Biochemist: Which surface of the target does the binder cover?

Structural biologist: A helical face of a hemerythrin domain-containing protein from Sphingobium, with a hydrophobic patch bordered by polar and charged side chains. The binder lays its second and third helices across it. All structures and outcomes here are predicted, not measured.

Biochemist: Here is the target: MELGYLQAEHMALLELCQQVTSPATQRSGAEVGELIALRSKLNRILIRHLAKEDKHLYPALRASGNGRIATLASQYHAETGHLGDLWADLMKAWPDCRIFQEPDAFRAALRPALEALVDRIQREEQMLYPAYLESQGLSGIGIAPDQTSAA

And the starting binder: QEDLSDSELSSRWKALAAMMREAMKKDPDVSRETKKRLLFLLFKIYFELERRGLSEEAAEAEEAIEEMRRALQ

The two are predicted to dock like this:
């Protein structure tokens, strides 16, 4: 598994976090429609990102044979469920019609979830992904994914 | 921290903005990891500025976030 694809998803998620919080252009009906579309794209990318980590990243970390890495993986994996539940509850609470009626209230409700997402991305980049590289004997490998693994 | 006054938060924003300006002058010599660390600091201060209603500074931080994202590709 190449972290480059997960890190590209991080950059896309961060861009979407910025776009959904921009206040100046999202009060007209057309621009509220764009807010809804951005929210849906963010949710779709986030769900797939978390699923990839669940399927590939955490099993690899646990299989490393390193107790410190396995402990870190267990801590991060438990937190993934909370983030997913937070986002699912937010999506259920805010159907499109409610967002159209109360776009500023939706942005306010979204802000804590965006903060949790950004904090999680930072911790993955600074702690979890380096642990994965260490577990694979790849510490210090560059982040440019212009080469496909031949193995 | 959560206990910072608005004045202390504004001072931290100004310090971070200065660090960002220096990093952008030295690009491409600044590592990708340093750019990512700055980006995360920018997001953290942006959310706090926005929560406190410091709108002018929050807008400045948002522009800095966009600039740093572009520098990361």
């Amino acid at each position: 598994m190449e972290l480059g694809y997960l890190q590209a998803e991080h950059m896309a998620l961060l861009e979407l976090c910025q776009q959904v919080t921009s206040p100046a252009t999202q009060r007209s009906g057309a621009e509220v429609g764009e807010l809804i579309a951005l929210r849906s794209k963010l949710n779709r990318i986030l769900i797939r990102h978390l699923a990839k980590e669940d399927k590939h990243l955490y099993p690899a970390l646990r299989a490393s044979g390193n107790g410190r890495i396995a402990t870190l993986a267990s801590q991060y994996h438990a937190e993934t469920g909370h983030l997913g539940d937070l986002w699912a509850d937010l999506m259920k609470a805010w159907p499109d019609c409610r967002i159209f009626q109360e776009p500023d209230a939706f942005r306010a409700a979204l802000r804590p979830a965006l903060e949790a997402l950004v904090d999680r991305i930072q911790r993955e980049e600074q702690m979890l992904y380096p642990a994965y590289l260490e577990s694979q004997g790849l510490s210090g490998i560059g982040i440019a994914p212009d080469q496909t693994s031949a193995a | 921290q959560e206990d910072l006054s608005d004045s202390e938060l504004s001072s931290r924003w100004k310090a971070l903005a200065a660090m960002m300006r220096e990093a952008m002058k030295k690009d491409p010599d600044v590592s990708r990891e340093t750019k990512k660390r700055l980006l995360f600091l920018l997001f953290k201060i942006y959310f706090e500025l926005e929560r406190r209603g410091l709108s002018e500074e929050a807008a400045e931080a948002e522009e800095a976030i966009e600039e740093m994202r572009r520098a990361l590709q």

Each mutant is compared with the parent sequence, the best design so far. Binder Glu66 only grazes target Gln18. Does E66K leave binding unchanged?

Structural biologist: Yes, predicted binding is about the same. Lys66 rests against Gln18, but that neutral partner probably cares little about the charge reversal. The swap is not kept.

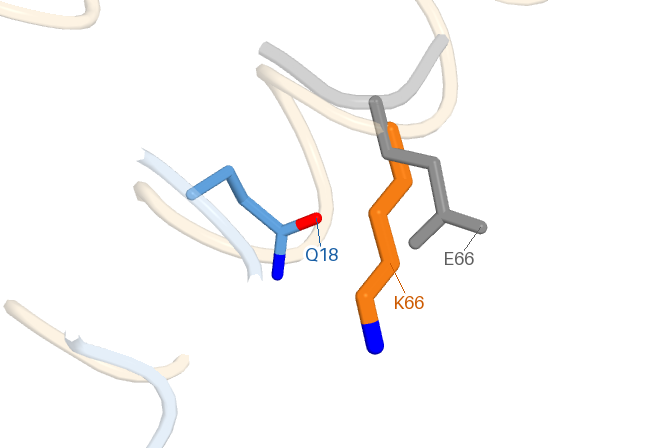
E66K beside target Gln18, with the old side chain gray, the new one orange and target residues blue. Here and below, any dashes link polar atoms that lie close in one sampled model; the text follows the consensus of the predictions, so the two can differ.

Biochemist: Binder Phe40 lies against target Leu14, Ile121, Gln122 and Glu125, while Glu66 skims Gln18. Does binding get worse or better with F40I+E66K?

Structural biologist: Worse, the prediction says. Of those partners, Ile40 keeps only Gln122. Since E66K alone made little difference, losing the ring's hydrophobic contacts is the likely cause.

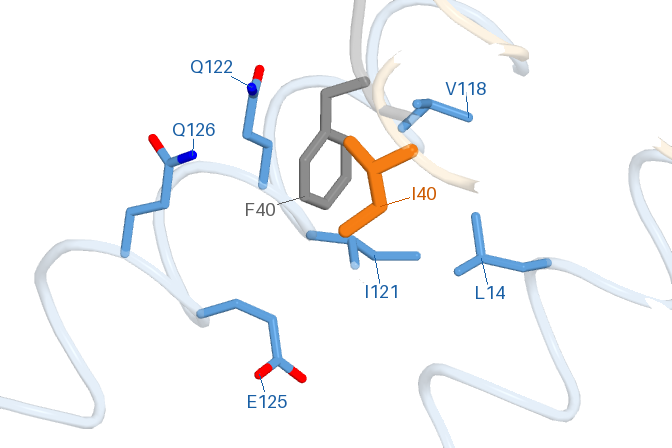
F40I with target Leu14, Val118, Ile121, Gln122, Glu125 and Gln126.

Biochemist: Binder Gln73, the last residue, has no lasting target contact. Does Q73R weaken or strengthen the association?

Structural biologist: It is predicted to weaken it. Arg73 forms a salt bridge with target Glu15, while binder Tyr46 loses its packing against target Thr21. An exposed ion pair may be worth little, though the contacts don't fully explain the decline.

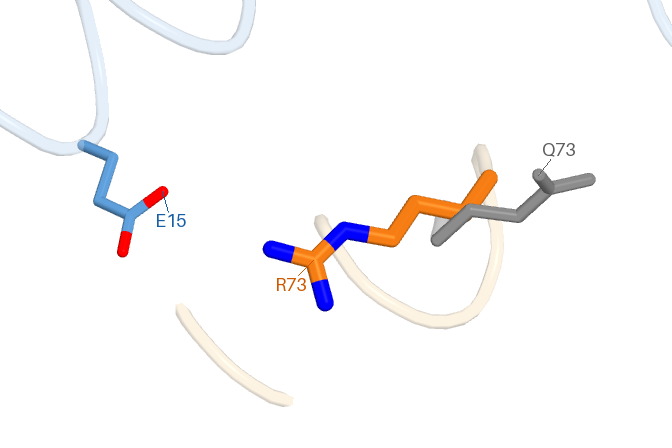
Q73R with target Glu15.

Biochemist: In the third helix, binder Glu62 touches target Gln18 and Ser22, and Leu72 touches target Met11. What verdict would you give E62A+L72I?

Structural biologist: Favourable; predicted binding rises sharply. Ala62 sits against target Pro23, Ile72 still meets Met11, and binder Lys36 and Leu39 now reach target Met11 and Leu14. A small side chain at 62 may let the helices settle better, but this mutant cannot separate the swaps. It becomes the parent sequence.

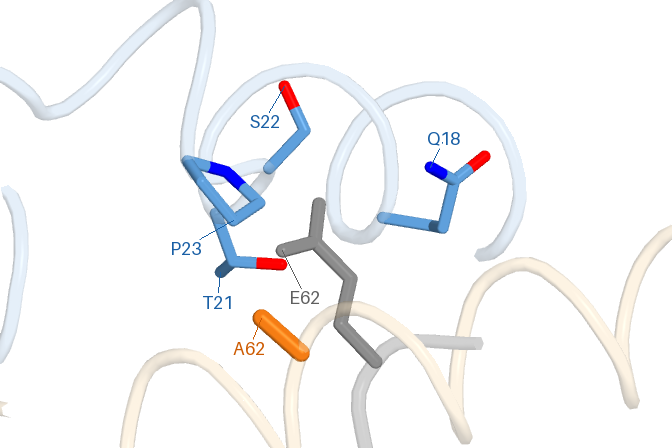
E62A with target Gln18, Thr21, Ser22 and Pro23.

Biochemist: Binder Phe47 covers target Leu114, Glu115 and Val118. I'm worried F47L might wreck binding. Should I be?

Structural biologist: Yes, binding is predicted to be far worse. Leu47 touches Glu115 and makes a backbone hydrogen bond with target Arg111, but loses Leu114 and Val118. Leucine is hydrophobic too, yet apparently lacks the reach to cover them.

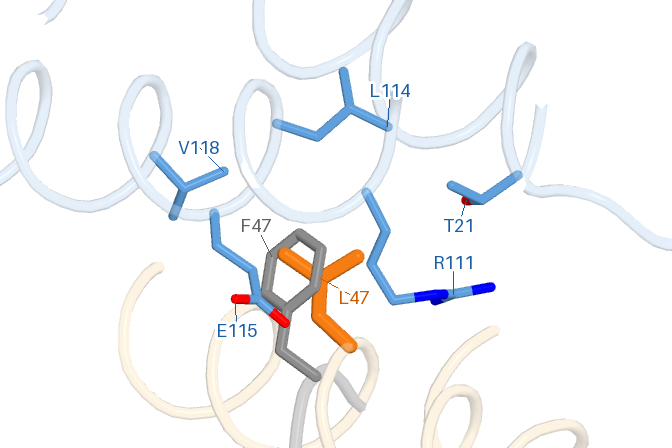
F47L with target Thr21, Arg111, Leu114, Glu115 and Val118.

Biochemist: In the parent sequence, Phe43 nestles against target Cys17, Gln18 and Val118, and Glu66 also meets Gln18. Is F43H+E66H likely to make the binder stickier?

Structural biologist: No, it is expected to be much less sticky. The complex cannot be modelled reliably, so there are no new contacts to read. A polar ring may be unwelcome beside Cys17 and Val118, but either swap could contribute.

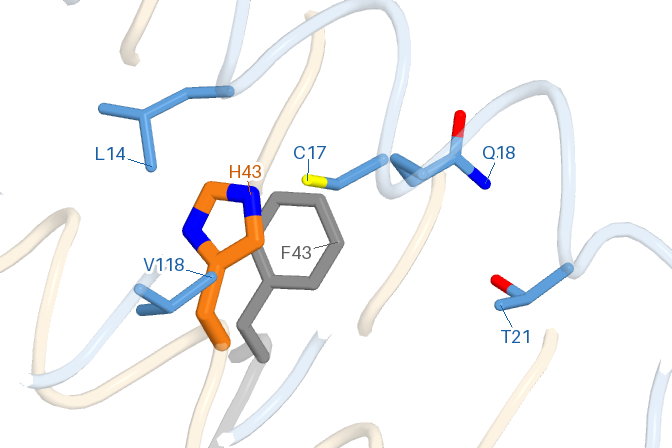
F43H with target Leu14, Cys17, Gln18, Thr21 and Val118.

Biochemist: Binder Tyr46 leans on target Thr21. Does Y46H leave binding unchanged?

Structural biologist: No, predicted binding drops steeply. His46 still touches Thr21, while binder Phe40 loses target Val118 and binder Glu63 loses target Pro23. The larger tyrosine may help seat both helices, although these modest shifts hardly account for so large a drop.

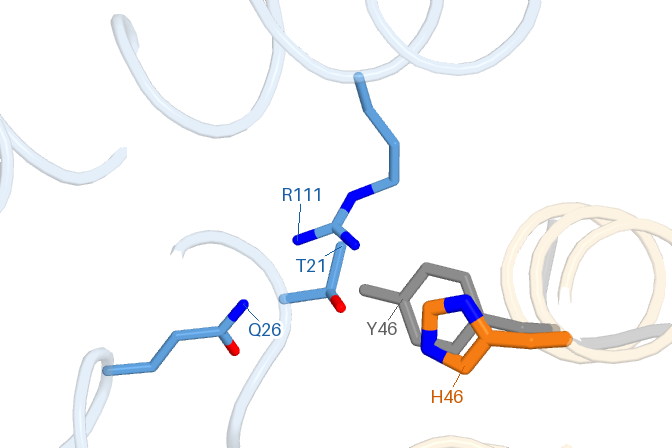
Y46H with target Thr21, Gln26 and Arg111.

Biochemist: Binder Phe40 currently contacts target Leu14, Val118, Ile121 and Gln122. Can you tell me whether binding gets worse or better with F40W?

Structural biologist: Much worse, by prediction. Trp40 retains only Gln122, and binder Lys36 and Leu39 lose target Met11 and Leu14. With isoleucine also giving up the hydrophobic partners, I infer that this spot needs phenylalanine's shape, and extra bulk is no substitute.

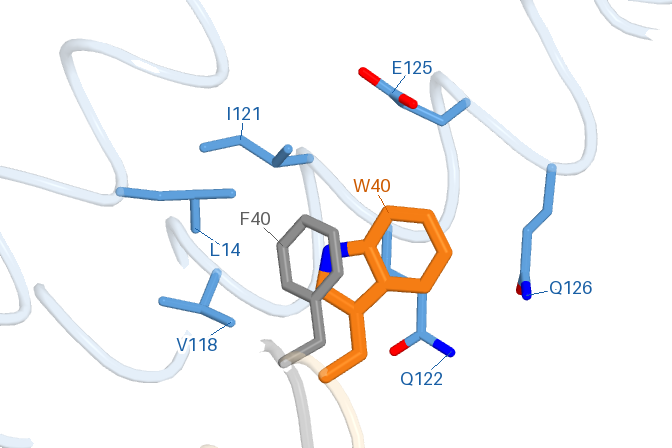
F40W with target Leu14, Val118, Ile121, Gln122, Glu125 and Gln126.

Biochemist: Binder Arg69 packs against target Glu15 and Gln18, with a salt bridge to the first and a hydrogen bond to the second. Phe47 spans target Leu114, Glu115 and Val118. Does F47M+R69I weaken or strengthen the association?

Structural biologist: It weakens it in the model. Met47 holds Leu114 and Val118 but not Glu115, while Ile69 touches target Met11 and Glu15 without the polar bonds. Losing either the ring or those bonds could be responsible.

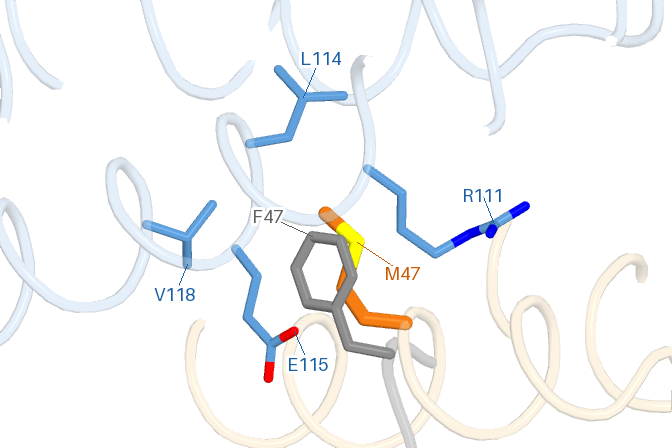
F47M with target Arg111, Leu114, Glu115 and Val118.

Biochemist: Binder Ala62 sits against target Pro23. What is your verdict on A62E, which restores the starting residue?

Structural biologist: Unfavourable; computed binding goes down. Glu62 returns to target Gln18 and Ser22, even hydrogen bonding to the serine, but binder Lys36, Leu39 and Phe43 lose target Met11, Leu14 and Cys17, respectively. This isolates position 62 and supports alanine's share in the earlier gain, probably through a better overall fit.

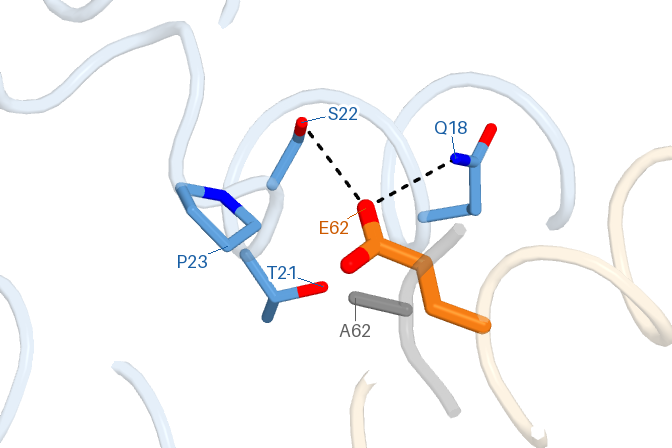
A62E with target Gln18, Thr21, Ser22 and Pro23.

Biochemist: Back to binder Phe43, against target Cys17, Gln18 and Val118. Should I worry that F43V might wreck binding?

Structural biologist: Yes, binding is predicted to worsen greatly, and no trustworthy arrangement of the complex emerges. Valine is nonpolar but short, so it presumably cannot bridge the target's two helices as the ring does.

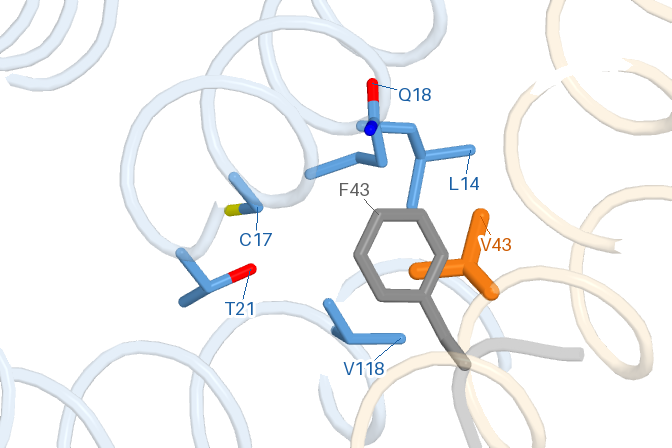
F43V with target Leu14, Cys17, Gln18, Thr21 and Val118.

Biochemist: Binder Arg69 still has its salt bridge to target Glu15 and its hydrogen bond to Gln18. Is R69I alone likely to make the binder stickier?

Structural biologist: Yes, the prediction is stickier. Ile69 packs against target Leu14 as well as Glu15 and Gln18, and binder Gln73 picks up a hydrogen bond to Glu15. Covering Leu14 may be worth more than arginine's polar bonds. This also points to F47M as the liability in F47M+R69I. The parent sequence now carries Ile69.

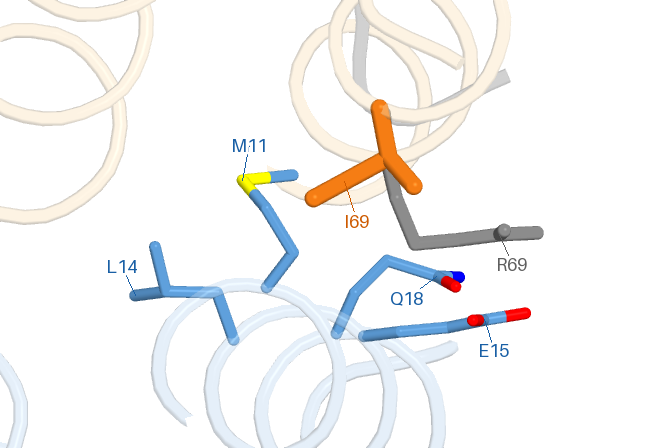
R69I with target Met11, Leu14, Glu15 and Gln18.

Biochemist: Binder Leu39 just brushes target Leu14. Does L39F leave binding unchanged?

Structural biologist: No, modelled binding goes down. Phe39 makes fuller contact with Leu14, while binder Ala62 loses a contact it had gained with target Thr21. The ring may crowd a spot that Phe40 and Ile69 already cover, but the contacts give no clear explanation.

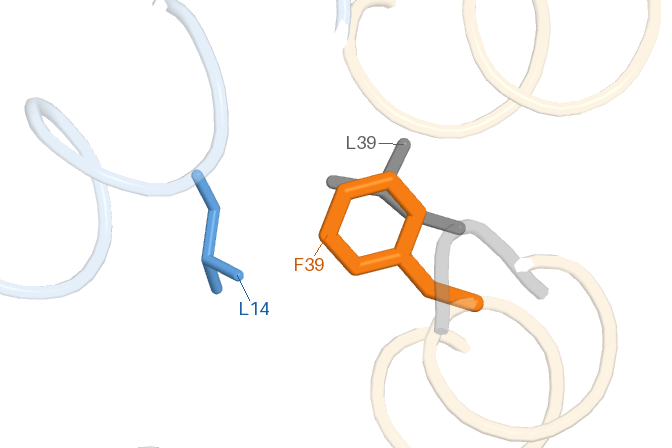
L39F with target Leu14.

Biochemist: Binder Glu50 lies against target Arg111 and forms a salt bridge with it. Is binding worse or better with E50D?

Structural biologist: Most likely neither, going by the prediction. Asp50 preserves both the packing and the salt bridge, perhaps because the long, flexible arginine can meet a shorter acid. The parent sequence keeps Glu50.

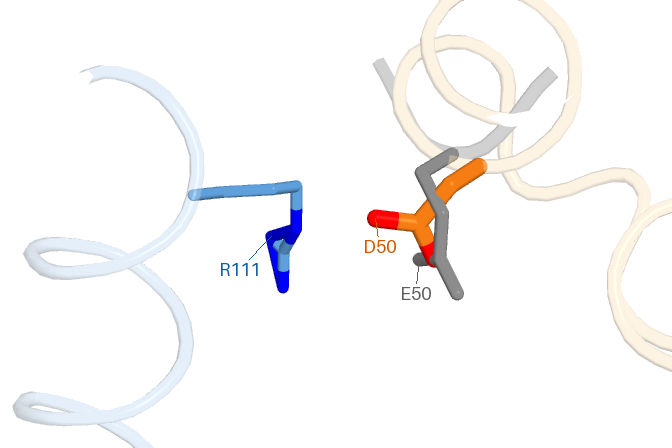
E50D with target Arg111.

Biochemist: Does F43M weaken or strengthen the association, given binder Phe43's contacts with target Cys17, Gln18 and Val118?

Structural biologist: The model says it weakens it. Met43 keeps Val118 but trades Cys17 and Gln18 for target Leu14, and binder Arg51 loses its salt bridge to target Glu115. Methionine's length may fill the space better than valine does, while still lacking the ring's broad, rigid face.

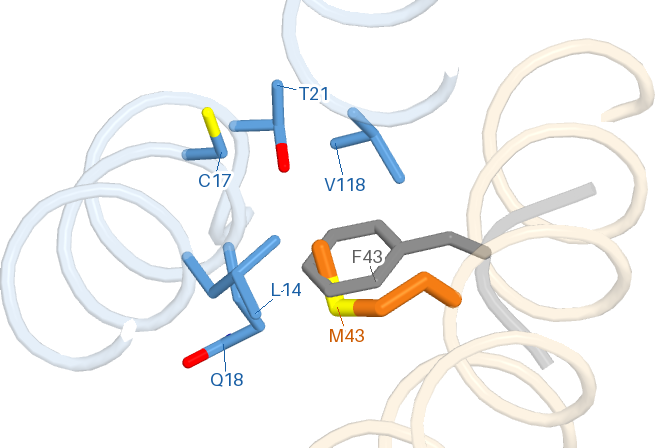
F43M with target Leu14, Cys17, Gln18, Thr21 and Val118.

Biochemist: Binder Asp29 is in a loop with no steady hold on the target, and Ile72 touches target Met11. What verdict would you give D29P+I72L?

Structural biologist: Favourable; predicted binding goes up, and both swaps are kept. Pro29 makes no lasting contact either, and Leu72 still touches Met11, so the contacts don't explain the gain. Proline might stiffen the loop, or leucine might suit the helix better, but neither can be credited alone.

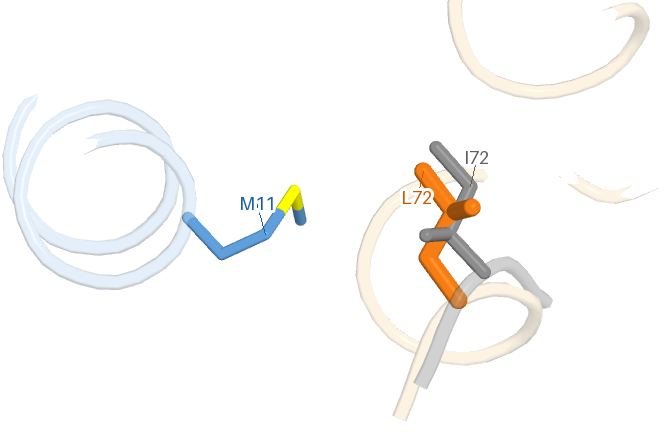
I72L with target Met11.

Biochemist: Which design comes out best overall?

Structural biologist: That last mutant: QEDLSDSELSSRWKALAAMMREAMKKDPPVSRETKKRLLFLLFKIYFELERRGLSEEAAEAAEAIEEMIRALQ

It differs from the start by D29P+E62A+R69I, since position 72 is back to leucine. Its interface is modelled with confidence, and its predicted binding is far better than the starting design's.

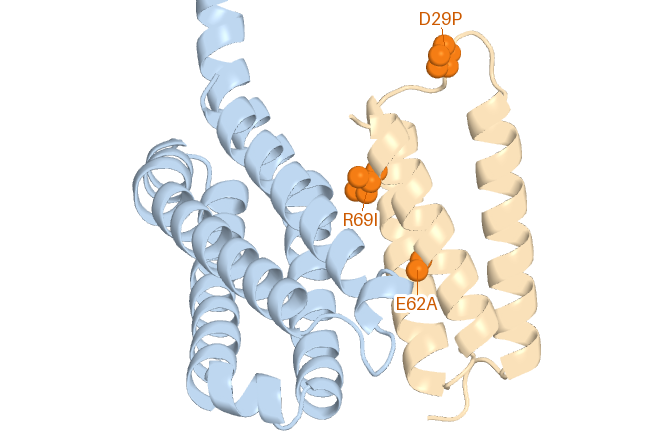
The final complex, with the target pale blue, the binder pale orange and side chains that differ from the start as orange spheres.

Biochemist: So what does this target want from a binder?

Structural biologist: The predictions favour an aromatic core on the binder's second helix. Phe40 covers target Leu14, Val118 and Ile121, Phe43 spans Cys17, Gln18 and Val118, and Phe47 covers Leu114, Glu115 and Val118. Tyr46 is preferred beside target Thr21.

On the third helix, they favour small alanine at 62 near target Pro23 and hydrophobic isoleucine at 69 over target Leu14, with Leu72 against Met11. Around the edge, binder Lys36, Glu50 and Arg51 pair with target Glu125, Arg111 and Glu115, respectively. Either acid serves at 50, and position 66 tolerates lysine.

They disfavour smaller or more flexible replacements for the core rings, histidine at 46, tryptophan at 40, phenylalanine at 39, glutamate at 62 and arginine at 73. On this surface, a well-fitted nonpolar side chain appears to count for more than an extra salt bridge or hydrogen bond.